# Fitting a minibinder to a YaaA family protein

The starting design is a helical minibinder of 89 residues, set against a YaaA family protein, or possibly one domain of it. Every structure and every verdict on binding here comes from computation, with no experiment behind it.

Target sequence: MKTIILIPPSEGKADGGNDTPLQSVSGITADLIEAIKGADPKKLYGLKEKALEKAVAVNEAVLSSQTMPAIERYTGVVYDAIDYPSLKNKSDFDEKVRIVSGLFGLVRPTDLIPNYRLKIDKLKAAKLWMDTNSEQLKNIFVIDLLPQAHKKAVRYDNGIEVEFVLKKAGKKMPAGHQGKHIKGRFVRWLIENNVTDPTDFPRFEEEGYKWTGEVFLKEV

Starting binder: MLSVEEVKELVKKQVENGDDDNSKEYYAIFDASAKFSDEELADIIDFFKELKAYEYFIDLFIVLLSKGYLSPKIKKVLDEVLEEKFLNK

In silico complex, binder last:
Amino acid sequence: MKTIILIPPSEGKADGGNDTPLQSVSGITADLIEAIKGADPKKLYGLKEKALEKAVAVNEAVLSSQTMPAIERYTGVVYDAIDYPSLKNKSDFDEKVRIVSGLFGLVRPTDLIPNYRLKIDKLKAAKLWMDTNSEQLKNIFVIDLLPQAHKKAVRYDNGIEVEFVLKKAGKKMPAGHQGKHIKGRFVRWLIENNVTDPTDFPRFEEEGYKWTGEVFLKEV
Amino acid sequence: MLSVEEVKELVKKQVENGDDDNSKEYYAIFDASAKFSDEELADIIDFFKELKAYEYFIDLFIVLLSKGYLSPKIKKVLDEVLEEKFLNK
Repeated sequence: MKTIILIPPSEGKADGGNDTPLQSVSGITADLIEAIKGADPKKLYGLKEKALEKAVAVNEAVLSSQTMPAIERYTGVVYDAIDYPSLKNKSDFDEKVRIVSGLFGLVRPTDLIPNYRLKIDKLKAAKLWMDTNSEQLKNIFVIDLLPQAHKKAVRYDNGIEVEFVLKKAGKKMPAGHQGKHIKGRFVRWLIENNVTDPTDFPRFEEEGYKWTGEVFLKEV
Repeated sequence: MLSVEEVKELVKKQVENGDDDNSKEYYAIFDASAKFSDEELADIIDFFKELKAYEYFIDLFIVLLSKGYLSPKIKKVLDEVLEEKFLNK
């Protein structure tokens, strides 16, 4: 059974690119681009002034702007921690990792994508993608590192949800950017060590997170 | 190394843009914050409260604790904020 590792995109994205614009698209992506054009920008983006103007412009140019590999486009903490440029086995990463995009669905690390702005909980994107994404996950063992909003865009029969849980004084709290950092470190570790079986997860111990059998737990 | 004013400006930008996932800015903010004096830390804590940037308290607590720079005074302030916002629910 093949293994797929699901990760979220990042809101942080590189500008530019050196590859050919999409020029045209079809299917759900095309429907979402039209829905973006029809949406109230203030409600869609929830941004102010210059940031709002940038989001509008980025999406208006989504078919005409330059593209780059998705793994280079996303610049967030998870992606920095993966550190794809130094990864020894990029081909295995490219085969196993899928990014759950609100605009593009399941994205491979090598897929050429433009800059864009669409959260997966907007315009019913998660619901629109669920069946299409789920079809690609049949007969796959899924290692699911998705936030809750993105989990709504996929369904799979075989897999494990991997959560990084931070507790203080015995109570759970959000793990912050450190939680994103450790998630990226874990993805890197899975690839570099060719790990696909959850019985091996206890061998990953970084930043005080330890596998409990259900979650990675850090107590502070 | 970022100053207190530069940290405040970056955090404000991230909160206002809804784009708090820029890795370079994240690391710069907290690497600098880990070296601030207690007076400087109190200042940025007050600023985080003003912005309602409560998740940044989690990162600040973690970075200070992990580097051994968490003074009893600052720990007490951070414990109170974290308990109020995340732990008594």

The binder's first loop and helix 2 lie against the target's T75 to D80 segment and reach its H177 and K180. Helix 4 follows the target from M173 to Q178, while helix 5 meets the strand residues K168, K171 and M173. This design is the initial baseline, and each candidate is built on the best design so far and compared with it.

## The first loop and helix 4

The first candidate combines D to H at position 20, E to Q at 55 and F to A at 86. In the baseline, D20 makes a backbone hydrogen bond to target H177, E55 grazes target P174, and F86 rests on that same proline. The replacements leave the binder's predicted hold on the target far looser. No reliable pose emerges, so there are no new contacts to read, though losing the aromatic cover over P174 may contribute.

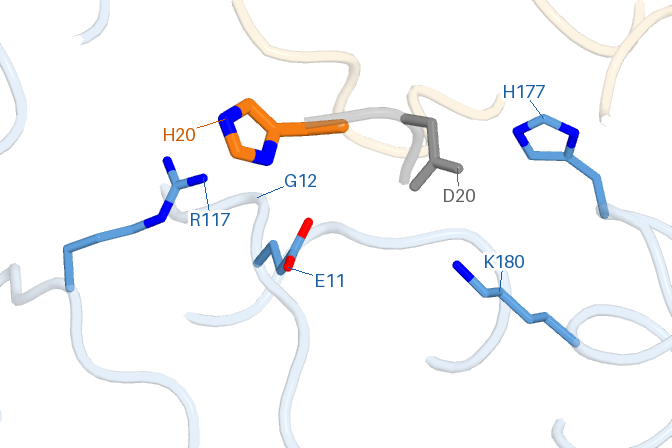
D to H at position 20, with the old side chain gray, the new one orange, and target E11, G12, R117, H177 and K180 blue. In every panel, a dashed line is a polar contact in that particular model; the description keeps to bonds found in a majority of the models.

Next come I to L at position 58, D to Y at 59 and I to K at 62. I58 lies against target M173 and P174, and I62 against Q178. D59 sits on target G176 and H177, hydrogen bonding to H177 and to the backbone of H177 and Q178. This candidate is predicted to perform far worse than the baseline. Its placement is uncertain, but a tyrosine is unlikely to reproduce the short carboxylate's bonds.

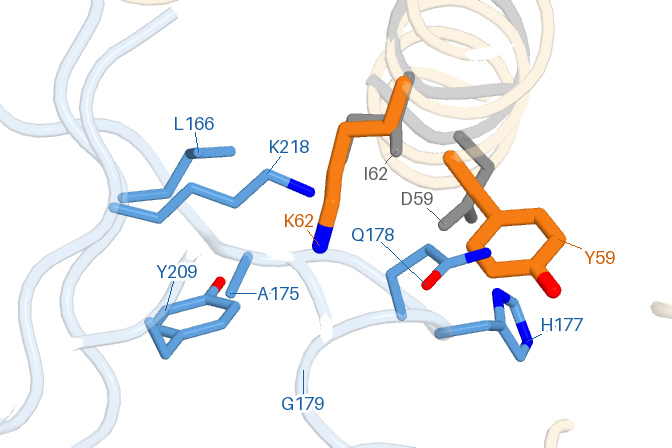
D to Y at 59 and I to K at 62, laid onto the earlier pose near target H177, Q178 and K218.

E to Q at position 16 and E to A at 55 alter two residues at the fringe: E16 brushes target L47 and K48, and E55 brushes P174. Placed in the baseline, they shift predicted binding sharply for the worse. A55 now meets target H177, while binder D19 loses its bond to the backbone of target G12 and I58 slides from P174 to A175. These modest rearrangements do not explain so large a loss.

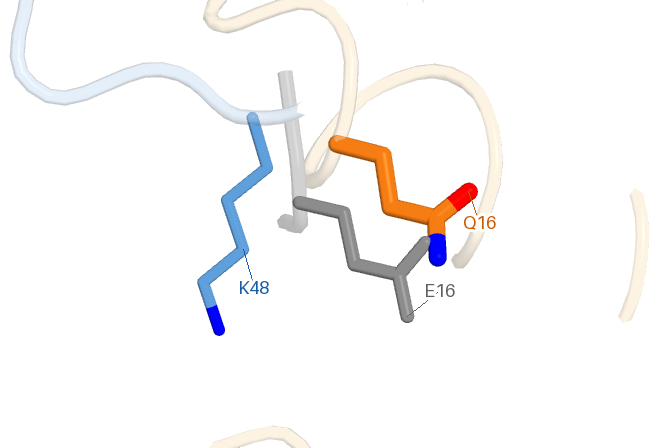
E to Q at position 16, beside target K48.

Another candidate carries D to G at position 21, D to F at 59 and F to L at 61. D21 touches target G76, bonds to the V77 backbone and forms a salt bridge with K180. D59 bonds to target H177 and Q178, and F61 leans on K168 and V220. Introduce all three and you get a steep decline in predicted binding. The binder finds no dependable position, perhaps because two polar attachments go at once.

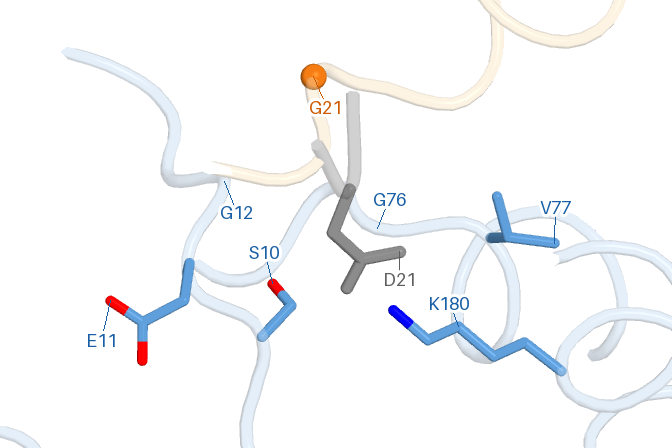
D to G at position 21, laid onto the earlier pose near target G76, V77 and K180.

Both aspartates change again with D to W at position 21, I to M at 58 and D to S at 59, which also involves the isoleucine over target M173 and P174. For modelled binding, the result is a large loss relative to the baseline. The pose is again unresolved. Serine can hydrogen bond, but may lack the reach and charge that position 59 calls for.

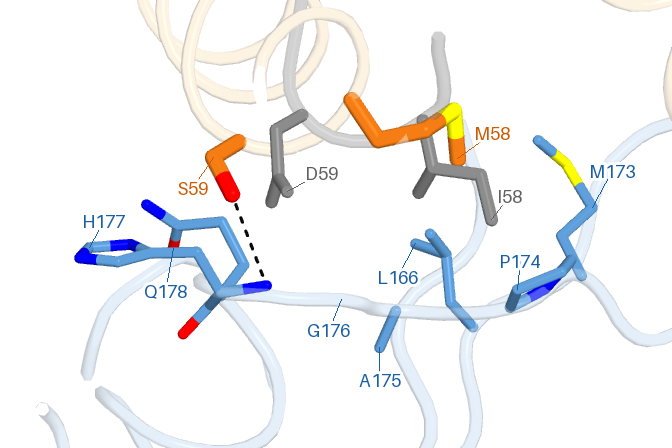
D to S at 59 and I to M at 58, along target M173 to Q178.

## Helix 2 and its surroundings

Now take Y to E at position 27, I to G at 58 and L to I at 87. Y27 lies on target D80 and bonds to H181, and I58 covers M173 and P174. L87 nestles among target K168, K171 and M173, with a backbone bond to K171. The predicted hold becomes much looser. E27 and I87 keep no steady contact, and G58 only skims P174. Lost packing probably matters, and an acid is a poor chemical partner for target D80.

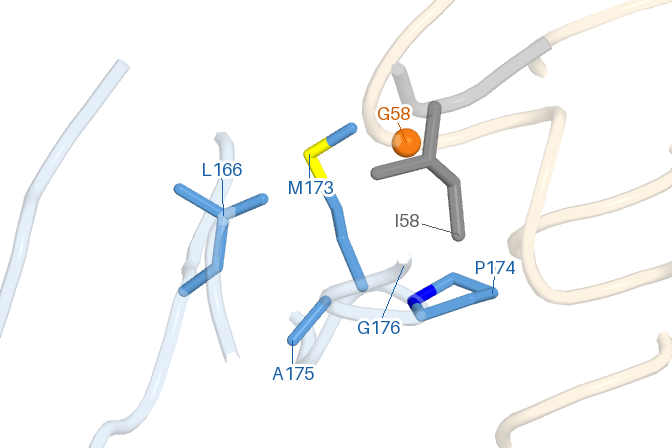
I to G at position 58, near target M173, P174 and A175.

The next replacements are S to P at position 23, I to V at 62 and L to Q at 65. S23 bonds to the backbone of target T75 and touches V77 and D80, while I62 meets Q178 and L65 meets V220. This candidate is predicted to perform better than the baseline, and all three replacements carry forward.

P23 gives up the hydrogen bond but sits against target G76, V77 and D80. V62 makes only glancing contacts, and Q65 stays on V220. Binder E55 and Y56 also settle against target G176 and H177, respectively. Proline may steady the beginning of helix 2 while offering a compact nonpolar surface, though its share of the gain cannot be separated out.

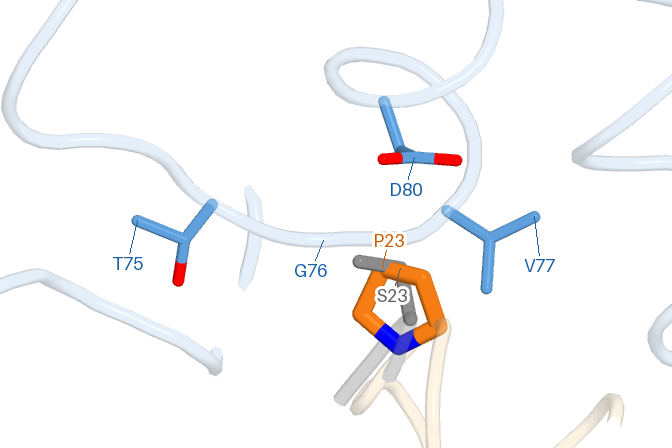
S to P at position 23, with target T75, G76, V77 and D80.

On this new baseline come E to Y at position 16, which grazes target K48, and P to I at 23, which sits on G76, V77 and D80. Together they shift computed binding in a strongly unfavorable direction. Y16 remains peripheral, I23 loses G76, and binder D20 loses its bond to target H177. This hints that position 23 needs proline's shape more than it needs hydrophobicity.

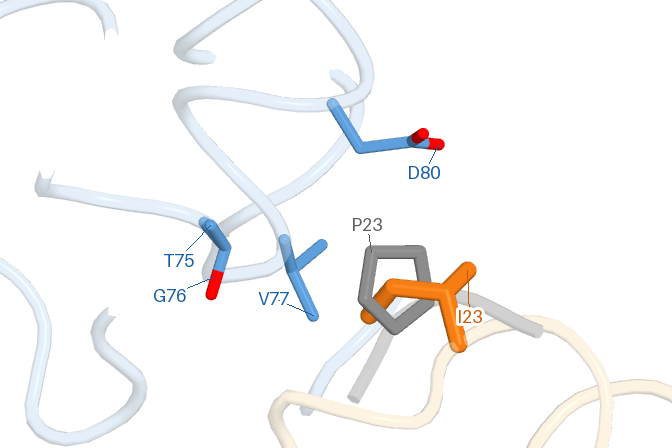
P to I at position 23, beside target G76, V77 and D80.

D to E at position 21 and Y to L at 56 concern the link to target V77 and K180 and the ring against H177. Introduce these and the prediction is a decline in binding. E21 merely brushes target G12, L56 has no lasting contact, and binder D20 lets go of H177. Keeping the charge does not keep the salt bridge, and reduced cover around H177 may add to the cost.

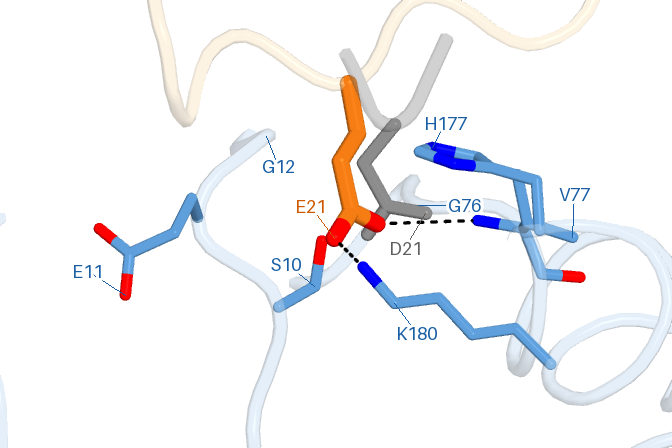
D to E at position 21, among target G12, G76, V77 and K180.

## The target's K168 to Q178 stretch

This candidate has E to R at position 55, D to N at 59 and L to N at 87. E55 lies along target G176 and H177, D59 bonds to H177 and Q178, and L87 rests on K171 and M173. Its predicted binding shows a heavy loss relative to the baseline. No trustworthy pose results. Asparagine is close to aspartate in size, so charge may matter at 59, although either of the other replacements could be responsible.

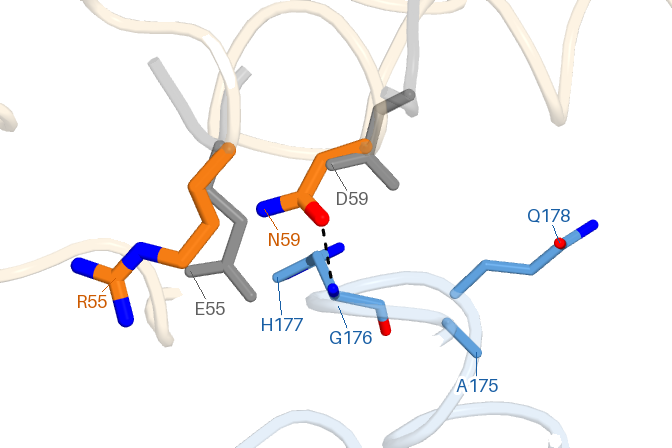
D to N at 59 and E to R at 55, facing target A175 to Q178.

P to H at position 23 and D to H at 59 put histidines at the contacts with target G76 to D80 and G176 to Q178. They leave the modelled hold far looser. The binder cannot be placed with confidence, plausibly because both sites suit more compact side chains.

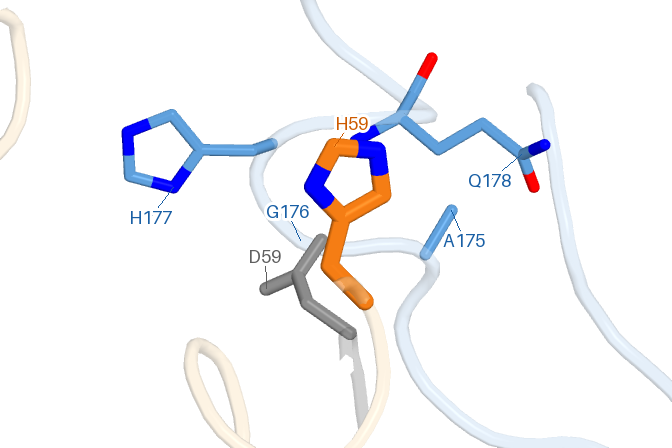
D to H at position 59, near target G176, H177 and Q178.

With Q to E at position 65 and F to E at 86, acids replace the residues lying on target V220 and P174. The candidate is expected to perform much worse than the baseline. E65 gains a salt bridge with target K168, but binder F61 loses its contact with that lysine and E86 has no stable partner. The new charge pair apparently cannot make up for the lost aromatic packing.

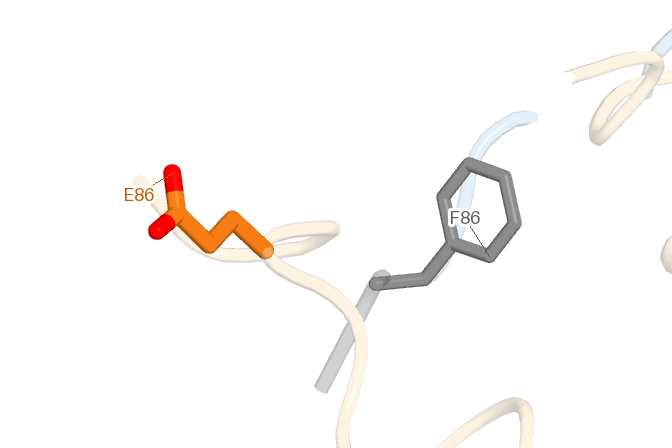
F to E at position 86, with the old binder laid onto the new pose and no target residue close enough to draw.

D to Y at position 59 returns, now with L to V at 87. The old residues supply the bonds to target H177 and Q178 and the packing on K171 and M173. In the baseline, this pair moves predicted binding far in the unfavorable direction. Y59 touches H177 and Q178 without hydrogen bonding, and V87 keeps only a backbone bond to K171. Simple contact seems no substitute for the aspartate's bonds, and valine may be too short to reach M173.

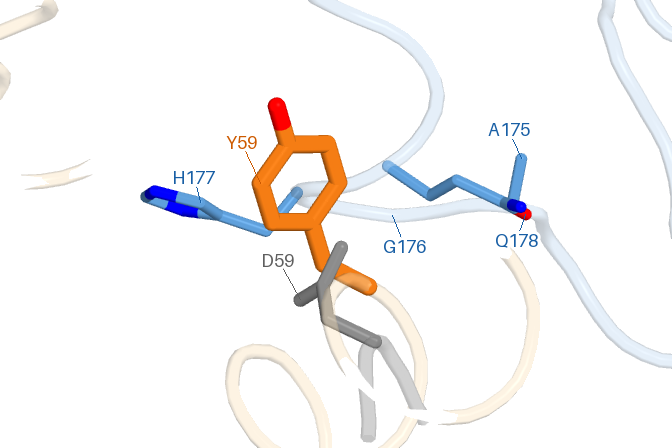
D to Y at position 59, against target H177 and Q178.

Next are E to L at position 16, which skims target K48, and L to M at 87, which lies on K171 and M173. Introduce them and you get no real shift in predicted binding, so the baseline stays. L16 makes no steady contact, while M87 keeps both partners and adds target K168. A long, flexible nonpolar chain seems able to do leucine's job here.

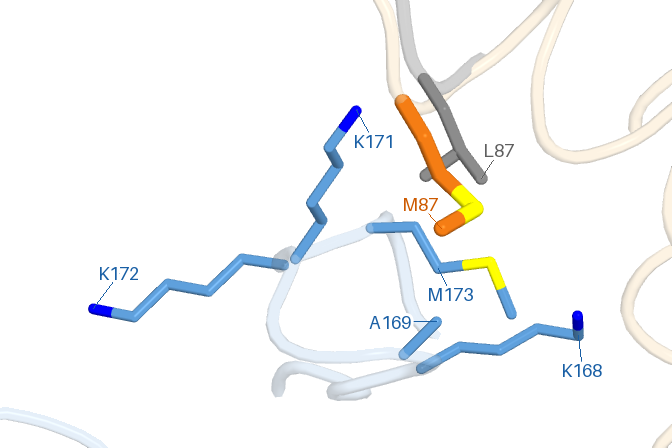
L to M at position 87, with target K168, K171 and M173.

## Around the target's H177 and the rim

D to I at position 21 and F to Y at 86 change the residue tied to target V77 and K180 and the ring on P174. For computed binding, the result is parity with the baseline, which is kept. Y86 still covers P174, and I21 turns to target H177. Binder D19 gains a salt bridge with target R117, and D20 bonds to the backbone of E11. The loop appears able to compensate, so the K180 salt bridge is not indispensable.

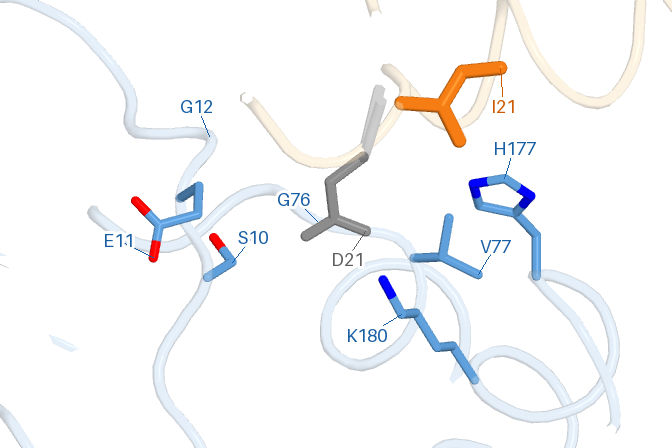
D to I at position 21, near target V77, H177 and K180.

Y to L at position 26 comes with S to D at 66. Y26 rests against target H177, while S66 has no regular partner. The pair leaves the predicted hold tighter, and both replacements are kept. L26 maintains the H177 contact, D66 forms a salt bridge with target K218, and binder Y27 gains a hydrogen bond to target D80. The added charge pair is a plausible cause, but neither replacement is tried alone.

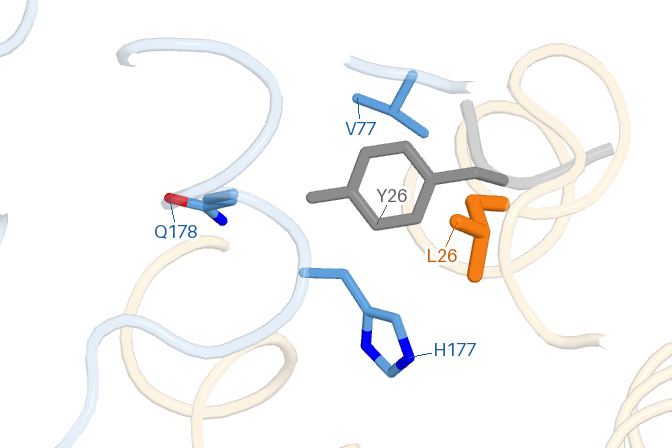
Y to L at position 26, with target V77, H177 and Q178.

## What the target wants

That candidate is the best design overall, with a confidently modelled interface and better predicted binding than the start. It carries P23, L26, V62, Q65 and D66.

Final binder: MLSVEEVKELVKKQVENGDDDNPKELYAIFDASAKFSDEELADIIDFFKELKAYEYFIDLFVVLQDKGYLSPKIKKVLDEVLEEKFLNK

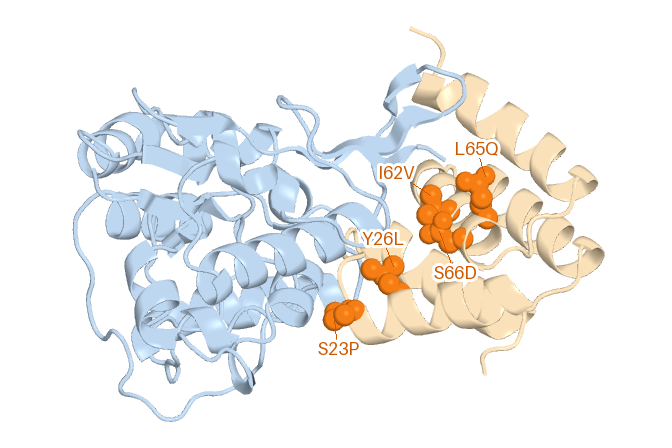
The final complex, with the target pale blue, the binder pale orange and the side chains that differ from the start as orange spheres.

Because replacements always come in groups, the lessons for single positions are inferences. The predictions favor a binder that surrounds target H177, with D59 bonding to it and to the nearby backbone, supported by D20, L26, E55 and Y56. Every candidate that changes D59, E55 or the neighboring I58 fares far worse.

Elsewhere, the predictions favor a compact proline at 23 against target G76 and V77, and tyrosine at 27 beside target D80. They prefer an aromatic ring at 86 over target P174, and leucine or methionine at 87 against K171 and M173. At the rim, binder F61 covers target K168 and V220, while D66 and D79 pair with target K218 and K168. Position 21 accepts aspartate or, alongside Y86, isoleucine.

The changes to avoid, on these predictions, are bulkier residues at 23, anything but aspartate at 59, small or acidic residues at 86, and polar or beta-branched ones at 87.